# Antibody variants against a Spo0E family phosphatase

An aspartate sits among the leucines, isoleucines and tyrosines of a largely helical site on the target, an aspartyl-phosphate phosphatase of the Spo0E family from Bacillaceae. The binder is an antibody Fv.

Target: MTTGTSLEIQIEQLRKKMYHAYENNESYDHIIKISQKLDDLLNKLDNLKKTHKLNEKSGGRLYR

Starting design: VH: EVQLVESGGGLVQPGGSLRLSCAASGFFFANFDMNWVRQAPGKGLEWVGEITRPKKGYTTHYAESVKGRFTISRDDSKNSLYLQMNSLKTEDTAVYYCARRHDFTLADFGEEFTKAPWGQGTTVTVSS VL: DIVMTQTPLSLSVTPGQPASISCKSSQSLEYLLGATLLNWVLQKPGQSPQRLIYEASNRDSGVPDRFSGSGSGTDFTLKISRVEAEDVGVYYCMQDRDLFTFGQGTKLEIK

Here is the predicted structure of the unmutated complex.
């Protein structure tokens, strides 16, 4: 059960890992793997924002 | 060196078929969504379609003008993108380019991720 | 589909003078993490397209600093502070927020 704020924190932590890996000359395979995890989180966050918008449009506020 | 090289163009009659190829090198091809773009003589750039990277499921989308006639595929083991064009019309006459979608999450991590390669294109002429 | 509209479609500029090209999208190009998914592409006569600006305001490597991109949401601008002869060609804005669509192009000429 993941909220938008929790996803944003995880996304920021992964971005920091990518920069750290790059600054320390880690392999591009490692950067690629982190980027793929970031894609997953970005997709989840985007879907949550779309669901929130649909609920507001239908009159079902996020009181849910 | 990040490169895209298109091939397979030629002269074909209306109703015919052609298969275009795009060879990619110098970057992690499987990590990128790919697009086909075309330019009719004397006209602007027109998007033809996309295919997403393996992790996104190889999902395809097409411009309405080509839907049902064109099919995009990719072979990540060969770093290659393909465009199968069937039922060709004279309005399909154009230079065809493949293009790599920019990934803003990777842009800071080296030139192979930041670059926007464009090849020379391959010319398709559909004429009686 | 997101429609991209450029103005002007043609621009004739005296060398050394500034130029400005406007691009409007039918929907917001803002995405997650503050990304603005708008690009500027130049096609010089007889050449393949080349990207100049990505994410609305970032110059690609090798692009002179007289080129600058700005804007957000649905309104974007490409500026050339001092046009040079090598800048002739057709400029396209292009969005990659949802699919991959181009403006009509702006032909830049030297007068």
């Amino acid at each position: 059960m993941t909220t938008g704020t929790s996803l944003e924190i995880q996304i920021e932590q992964l971005r920091k890992k990518m920069y750290h890996a790059y600054e320390n000359n880690e392999s591009y395979d490692h950067i690629i793997k982190i980027s793929q995890k970031l894609d997953d989180l970005l997709n989840k966050l985007d879907n949550l924002k779309k669901t929130h918008k649909l609920n507001e449009k239908s009159g079902g506020r996020l009181y849910r | 060196e990040v490169q895209l090289v298109e091939s397979g163009g030629g002269l074909v009659q209306p109703g015919g078929s052609l298969r275009l190829s795009c060879a990619a090198s110098g970057f992690f091809f499987a990590n990128f969504d790919m697009n086909w773009v075309r330019q009719a003589p004397g006209k602007g750039l027109e998007w033809v379609g996309e295919i997403t990277r393996p992790k996104k499921g190889y999902t395809t989308h097409y411009a309405e003008s080509v839907k049902g006639r064109f099919t995009i595929s990719r072979d990540d083991s060969k770093n290659s993108l393909y465009l199968q064009m069937n039922s060709l019309k004279t309005e399909d006459t154009a230079v065809y380019y493949c293009a790599r979608r920019h990934d803003f999450t990777l842009a800071d991590f080296g030139e192979e991720f930041t670059k926007a390669p464009w090849g020379q294109g391959t010319t398709v002429t559909v004429s009686s | 589909d997101i429609v991209m509209t450029q103005t002007p479609l043609s621009l004739s500029v005296t060398p050394g003078q500034p130029a400005s090209i406007s691009c409007k999208s039918s929907q917001s190009l803002e995405y997650l993490l503050g990304a603005t998914l708008l690009n500027w592409v130049l096609q010089k006569p007889g050449q393949s397209p080349q990207r100049l600006i990505y994410e609305a305001s970032n110059r690609d490597s090798g692009v002179p600093d007289r080129f600058s991109g700005s804007g957000s949401g649905t309104d974007f601008t490409l500026k050339i502070s001092r046009v040079e002869a090598e800048d002739v060609g057709v400029y396209y804005c292009m969005q990659d927020r949802d699919l991959f669509t181009f403006g009509q192009g702006t032909k830049l000429e030297i007068k």

All structures and outcomes here are computed predictions, with no experiment behind them. Binder residues carry HC (heavy chain) or LC (light chain), and unprefixed residues belong to the target. Numbering runs sequentially along each chain.

## Trial 1: LC L33F

Introduced into the starting design, LC L33F is predicted to impair binding. The leucine, in CDR-L1, rests against target I11, R15 and L42, while the variant cannot be placed reliably. A rigid ring may fit this spot poorly. The start remains the running best.

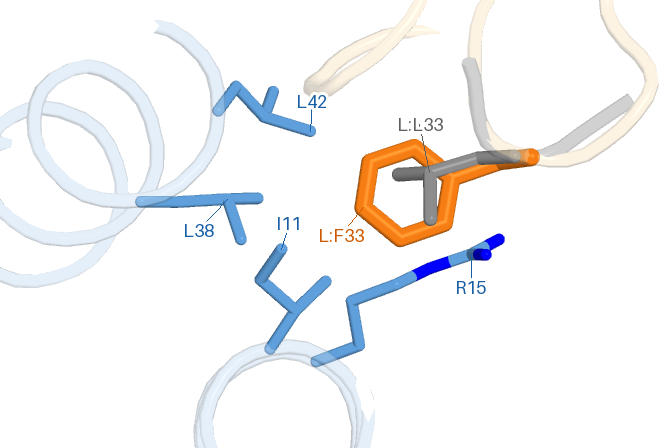
LC L33F laid onto the earlier pose, with the old side chain gray, the new one orange and target I11, R15, L38 and L42 blue. The close-ups each come from a single predicted structure, whose polar contacts are dashed; the description keeps to bonds found in a majority of the models.

## Trial 2: HC F113I and LC L33V

HC F113I and LC L33V together yield a far looser predicted binder. HC F113, in CDR-H3, covers target Y28 and I32, and the variant has no dependable pose. Both replacements are smaller and beta-branched, so either might fall short of its hydrophobic partners. Neither is kept.

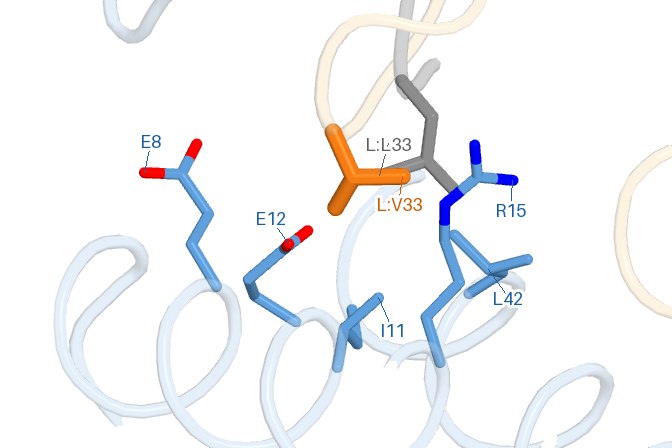
LC L33V near target E8, I11, E12, R15 and L42.

## Trial 3: HC F28S and HC N31M

Given HC F28S and HC N31M, expected binding is essentially unaltered. In CDR-H1, serine gives up the ring's contacts with target Y28 and I32. Methionine stays against I32 and replaces a hydrogen bond to Q36 with packing. A loss and a gain may cancel, or both may matter little. The running best stands.

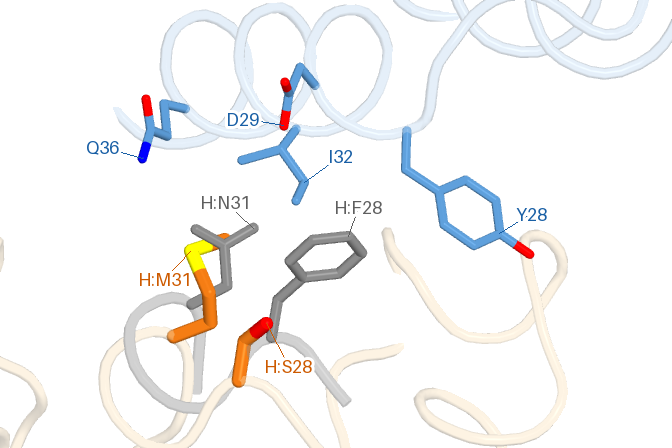
HC F28S and HC N31M beside target Y28, D29, I32 and Q36.

## Trial 4: HC R53E

HC R53E severely impairs predicted binding. The CDR-H2 arginine forms a salt bridge with target D39, the site's aspartate. No trustworthy pose emerges for the variant, but glutamate would plausibly turn that attraction into repulsion. Arginine stays.

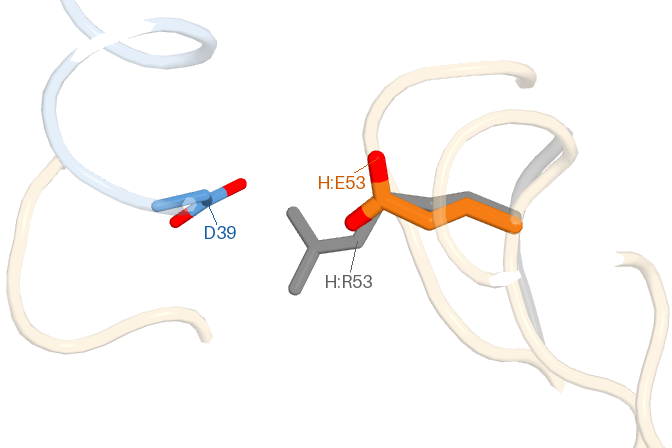
HC R53E laid onto the earlier pose, next to target D39.

## Trial 5: HC K56R and HC T105L

Applied together, HC K56R and HC T105L yield a tighter predicted binder. The CDR-H2 lysine has no lasting partner, whereas arginine lies along target D39 and L42, hydrogen-bonds to N43 and the L42 backbone, and pairs with D46. In CDR-H3, leucine keeps threonine's contact with L38, reaches L42 and adds a backbone hydrogen bond to R15.

The pose shifts, and HC N31 switches its hydrogen bond from Q36 to S35. Either the broader guanidinium group or the added hydrophobic surface could explain the gain. Both mutations enter the running best.

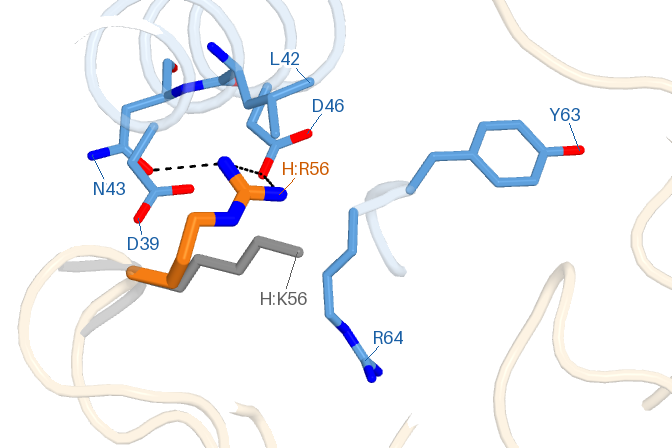
HC K56R near target D39, L42, N43 and D46, with the old binder laid onto the new pose.

## Trial 6: HC N31L

With HC N31L, binding is expected to improve. Asparagine's hydrogen bond to target S35 gives way to leucine packing against I32 and S35. Elsewhere, HC E112 gains a hydrogen bond to Y28 and HC F113 leaves I32. Burying this stretch of helix seems worth more than the polar link. The mutation is carried forward.

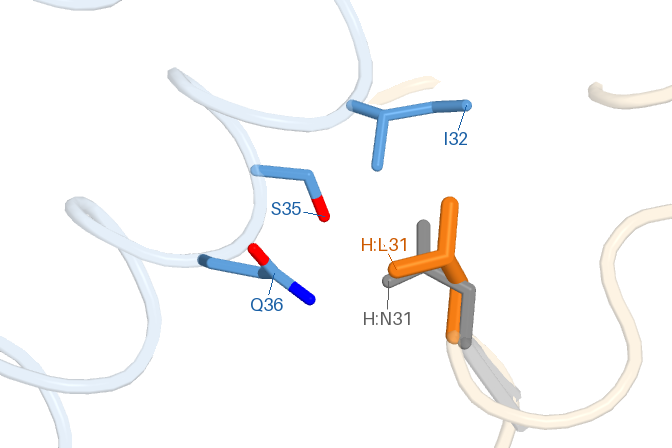
HC N31L beside target I32, S35 and Q36.

## Trial 7: LC L32K

Introduced into the running best, LC L32K sharply impairs modelled binding. The leucine now touches target E8 and Y63, having started against L42, L45, D46 and K49. Lysine's placement is uncertain, but burying a charge in these partly nonpolar surroundings is probably costly. Leucine stays.

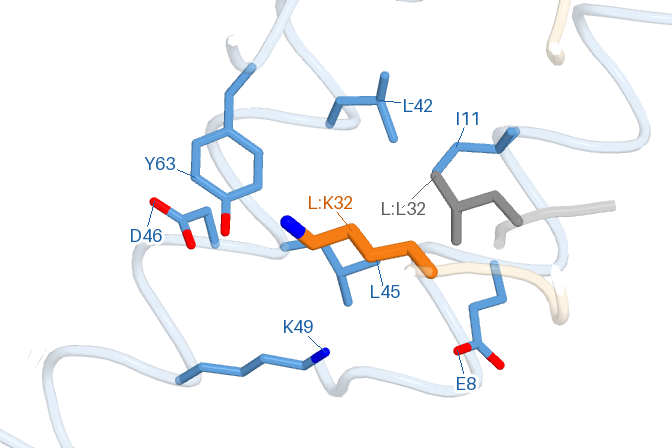
LC L32K among target E8, L42, L45, K49 and Y63.

## Trial 8: HC F109W and LC Y31A

HC F109W with LC Y31A yields a much looser predicted binder. In CDR-H3, tryptophan keeps target M18 and Y19 but trades Y22 for R15, and neighbouring HC D108 loses its hold on Y19. Alanine forfeits the tyrosine's contacts with Y63 and R64. Added bulk at one position or a missing ring at the other could be responsible. Both are dropped.

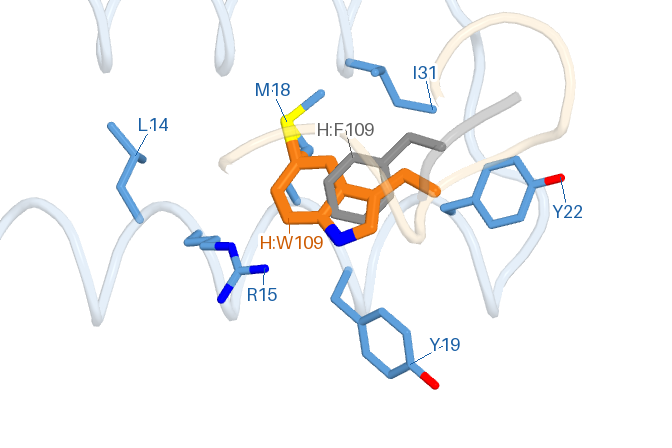
HC F109W near target R15, M18, Y19 and Y22.

## Trial 9: HC R53K

Given HC R53K, expected binding is diminished. Lysine preserves both the packing and the salt bridge with target D39, although HC L31 slips off S35. The contacts explain little here, but the result suggests that arginine's shape matters as well as its charge. Arginine is retained.

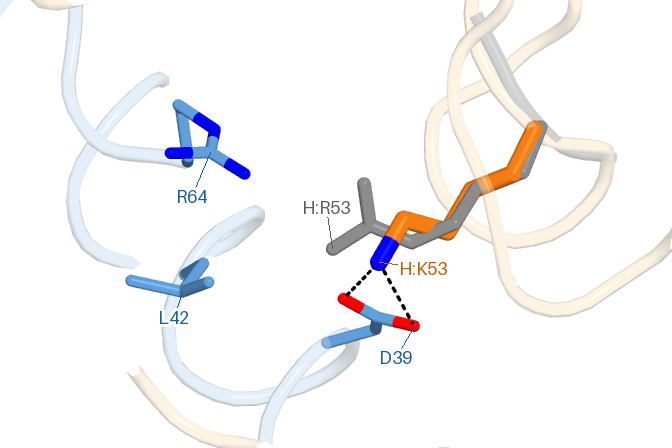
HC R53K with target D39, L42 and R64.

## Trial 10: HC E112L and LC L33K

Introduced together, HC E112L and LC L33K greatly impair predicted binding. The new CDR-H3 leucine still touches target Y28 but cannot hydrogen-bond to it. Lysine leaves I11 and forms a salt bridge with E12, while sitting close to positively charged R15. Repulsion and lost contacts may outweigh the new bridge. The running best is unchanged.

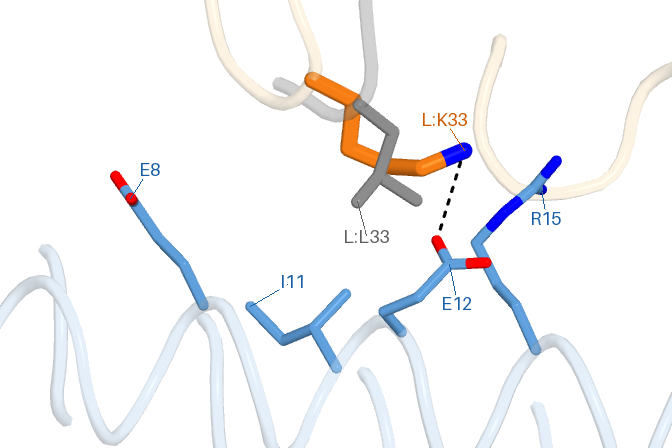
LC L33K beside target E8, I11, E12 and R15.

## Trial 11: HC R53Y, HC F104R and LC D98E

HC R53Y, HC F104R and LC D98E yield a far looser modelled binder. Beforehand, HC R53 pairs with target D39, the HC F104 backbone hydrogen-bonds to R15, and LC D98 in CDR-L3 grazes R64. The variant has no reliable pose. Losing the D39 bridge is a plausible cause, though it is not isolated here. None is kept.

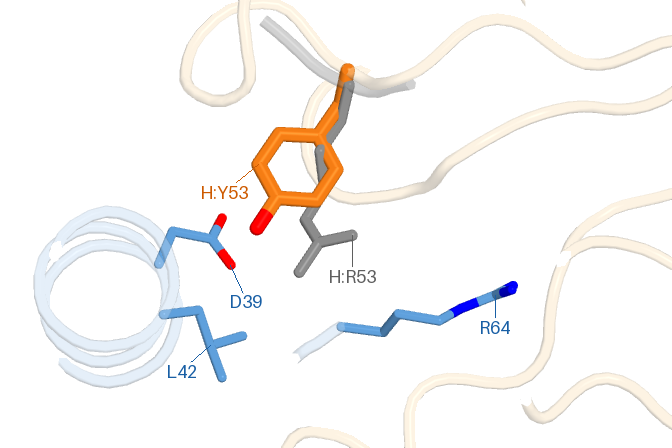
HC R53Y laid onto the earlier pose, near target D39, L42 and R64.

## Trial 12: HC R56Y and HC R101Y

With HC R56Y and HC R101Y, binding is expected to weaken. In a shifted pose, HC Y56 retains target D39 and N43 and meets L62, but loses the D46 salt bridge and hydrogen bonds to the target backbone. HC Y101, in CDR-H3, touches R61 instead of R64. Relieving the like-charge pairing with R64 apparently fails to cover the losses. Both arginines stay.

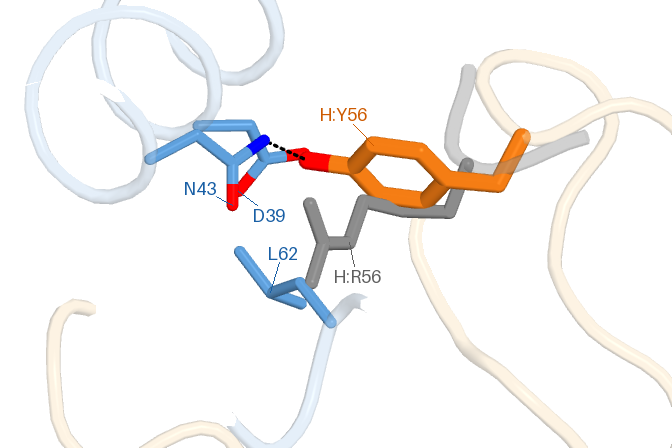
HC R56Y near target D39, N43 and L62, with the old binder laid onto the new pose.

## Trial 13: HC E50S, HC K55T and LC Y31F

Introduced together, HC E50S, HC K55T and LC Y31F improve predicted binding. In CDR-H2, serine drops a marginal contact with target R64. Threonine surrenders lysine's salt bridge to D40 but nestles against S35 and Q36 and hydrogen-bonds to D39. Phenylalanine keeps Y63 and exchanges R64 for D46.

The pose moves, bringing HC F28 onto Y22 and I31, and HC L31 from I32 and S35 to M18. A better seating on the helices may explain the gain, with no single mutation shown to cause it. All three join the running best.

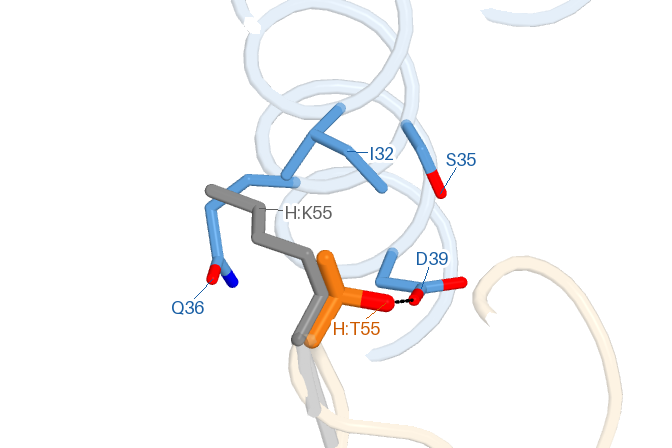
HC K55T near target I32, S35, Q36 and D39, with the old binder laid onto the new pose.

## Trial 14: HC L105D, HC F109Y and LC F31E

HC L105D, HC F109Y and LC F31E yield a much looser predicted binder. Aspartate keeps the backbone hydrogen bond to target R15 but loses leucine's packing against R15, L38 and L42. As the pose shifts, tyrosine leaves M18 and reaches E12 and K16, while glutamate abandons D46 and Y63. Acids probably suit these hydrophobic positions poorly. The set is discarded.

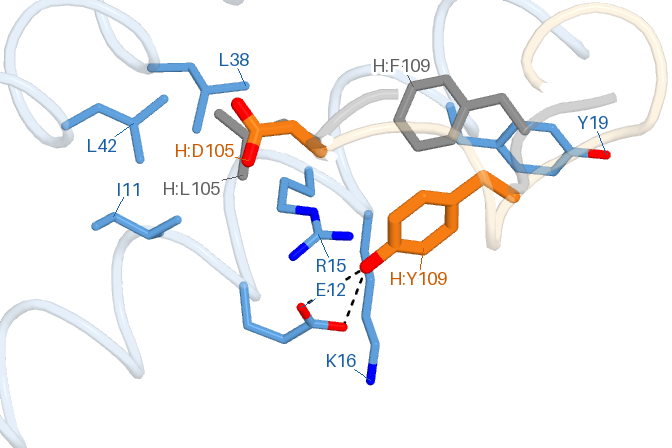
HC F109Y and HC L105D among target E12, R15, K16, Y19, L38 and L42.

## Trial 15: HC F28W, HC F113L and LC F31V

Given HC F28W, HC F113L and LC F31V, expected binding is greatly diminished. Tryptophan swaps target I32 for S27, leucine still meets Y22, and valine holds Y63 but not D46. Elsewhere, HC L105 loses L38 and LC L32 loses L42. Poorer helix packing may contribute, though these modest changes do not clearly explain so large a drop. The running best stands.

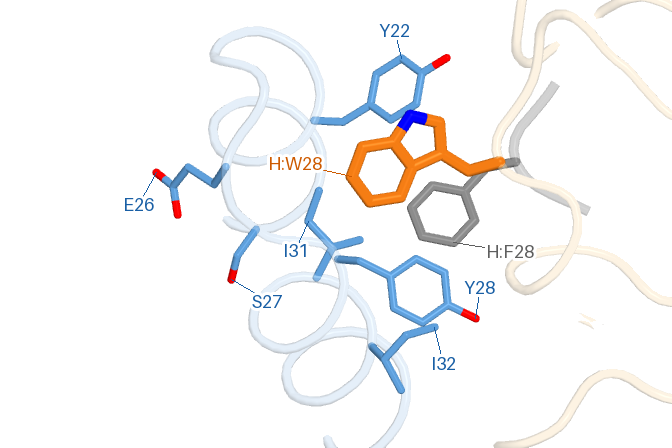
HC F28W beside target Y22, S27, Y28, I31 and I32.

## Trial 16: HC R101H

HC R101H has no appreciable effect on predicted binding. Arginine lies against target Y63 and hydrogen-bonds to the R64 backbone, whereas histidine makes no persistent contact, and HC R56 also lets go of Y63. These links to the target's tail appear to add little. The mutation is not adopted.

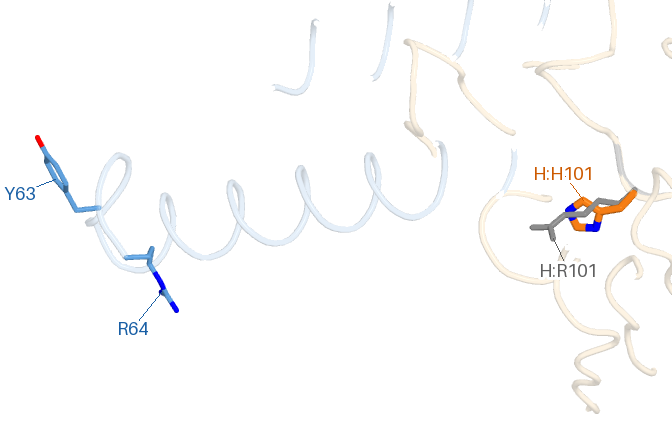
HC R101H near target Y63 and R64.

## Trial 17: HC R101G and HC D108G

HC R101G with HC D108G yields a looser predicted binder. The tail contacts vanish again, along with the salt bridge from HC D108 to target R15 and the contact of HC F109 with M18. Since HC R101H is tolerated, the lost bridge is a reasonable suspect, but glycines may also make CDR-H3 too flexible. Neither is kept.

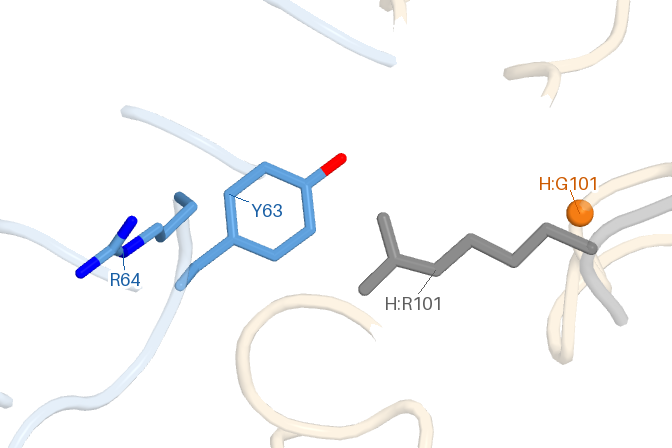
HC R101G near target Y63 and R64.

## The best design

The design from trial 13 is the overall best, carrying HC N31L, HC E50S, HC K55T, HC K56R, HC T105L and LC Y31F. It ranks far above the start, with a confidently predicted interface.

Final design: VH: EVQLVESGGGLVQPGGSLRLSCAASGFFFALFDMNWVRQAPGKGLEWVGSITRPTRGYTTHYAESVKGRFTISRDDSKNSLYLQMNSLKTEDTAVYYCARRHDFLLADFGEEFTKAPWGQGTTVTVSS VL: DIVMTQTPLSLSVTPGQPASISCKSSQSLEFLLGATLLNWVLQKPGQSPQRLIYEASNRDSGVPDRFSGSGSGTDFTLKISRVEAEDVGVYYCMQDRDLFTFGQGTKLEIK

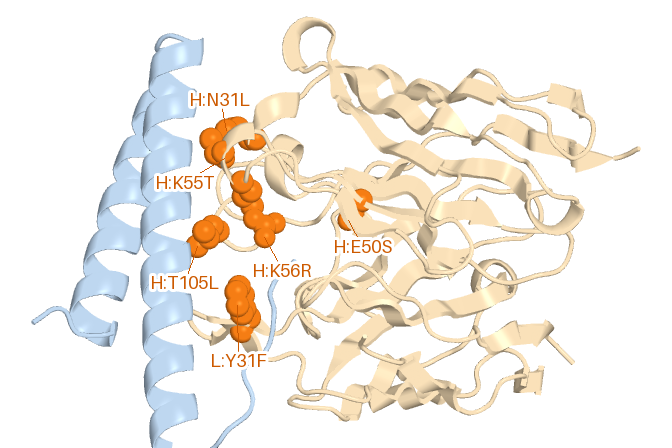
The final complex, with the target pale blue, the binder pale orange and side chains that differ from the start as orange spheres.

## What this target wants

The predictions favor arginine at HC 53, opposite target D39, where even lysine falls short. They also favor leucine at HC 31, LC 32 and LC 33 against the helices. Single mutations support each of these preferences.

Combined mutations give less specific support for threonine at HC 55 and arginine at HC 56 around D39, leucine at HC 105 over L38 and L42, and an aromatic ring at LC 31 beside Y63. In the final model, HC F28, HC F109 and HC F113 cover the patch around M18, Y19 and Y22, while HC D108 pairs with R15. The tail contacts of HC R101 look dispensable.

The predictions argue against an acid facing D39, charges in place of the interface's hydrophobic side chains, and a bulky ring at LC 33. Variants that enlarge an interface phenylalanine also fare poorly, although always alongside other mutations.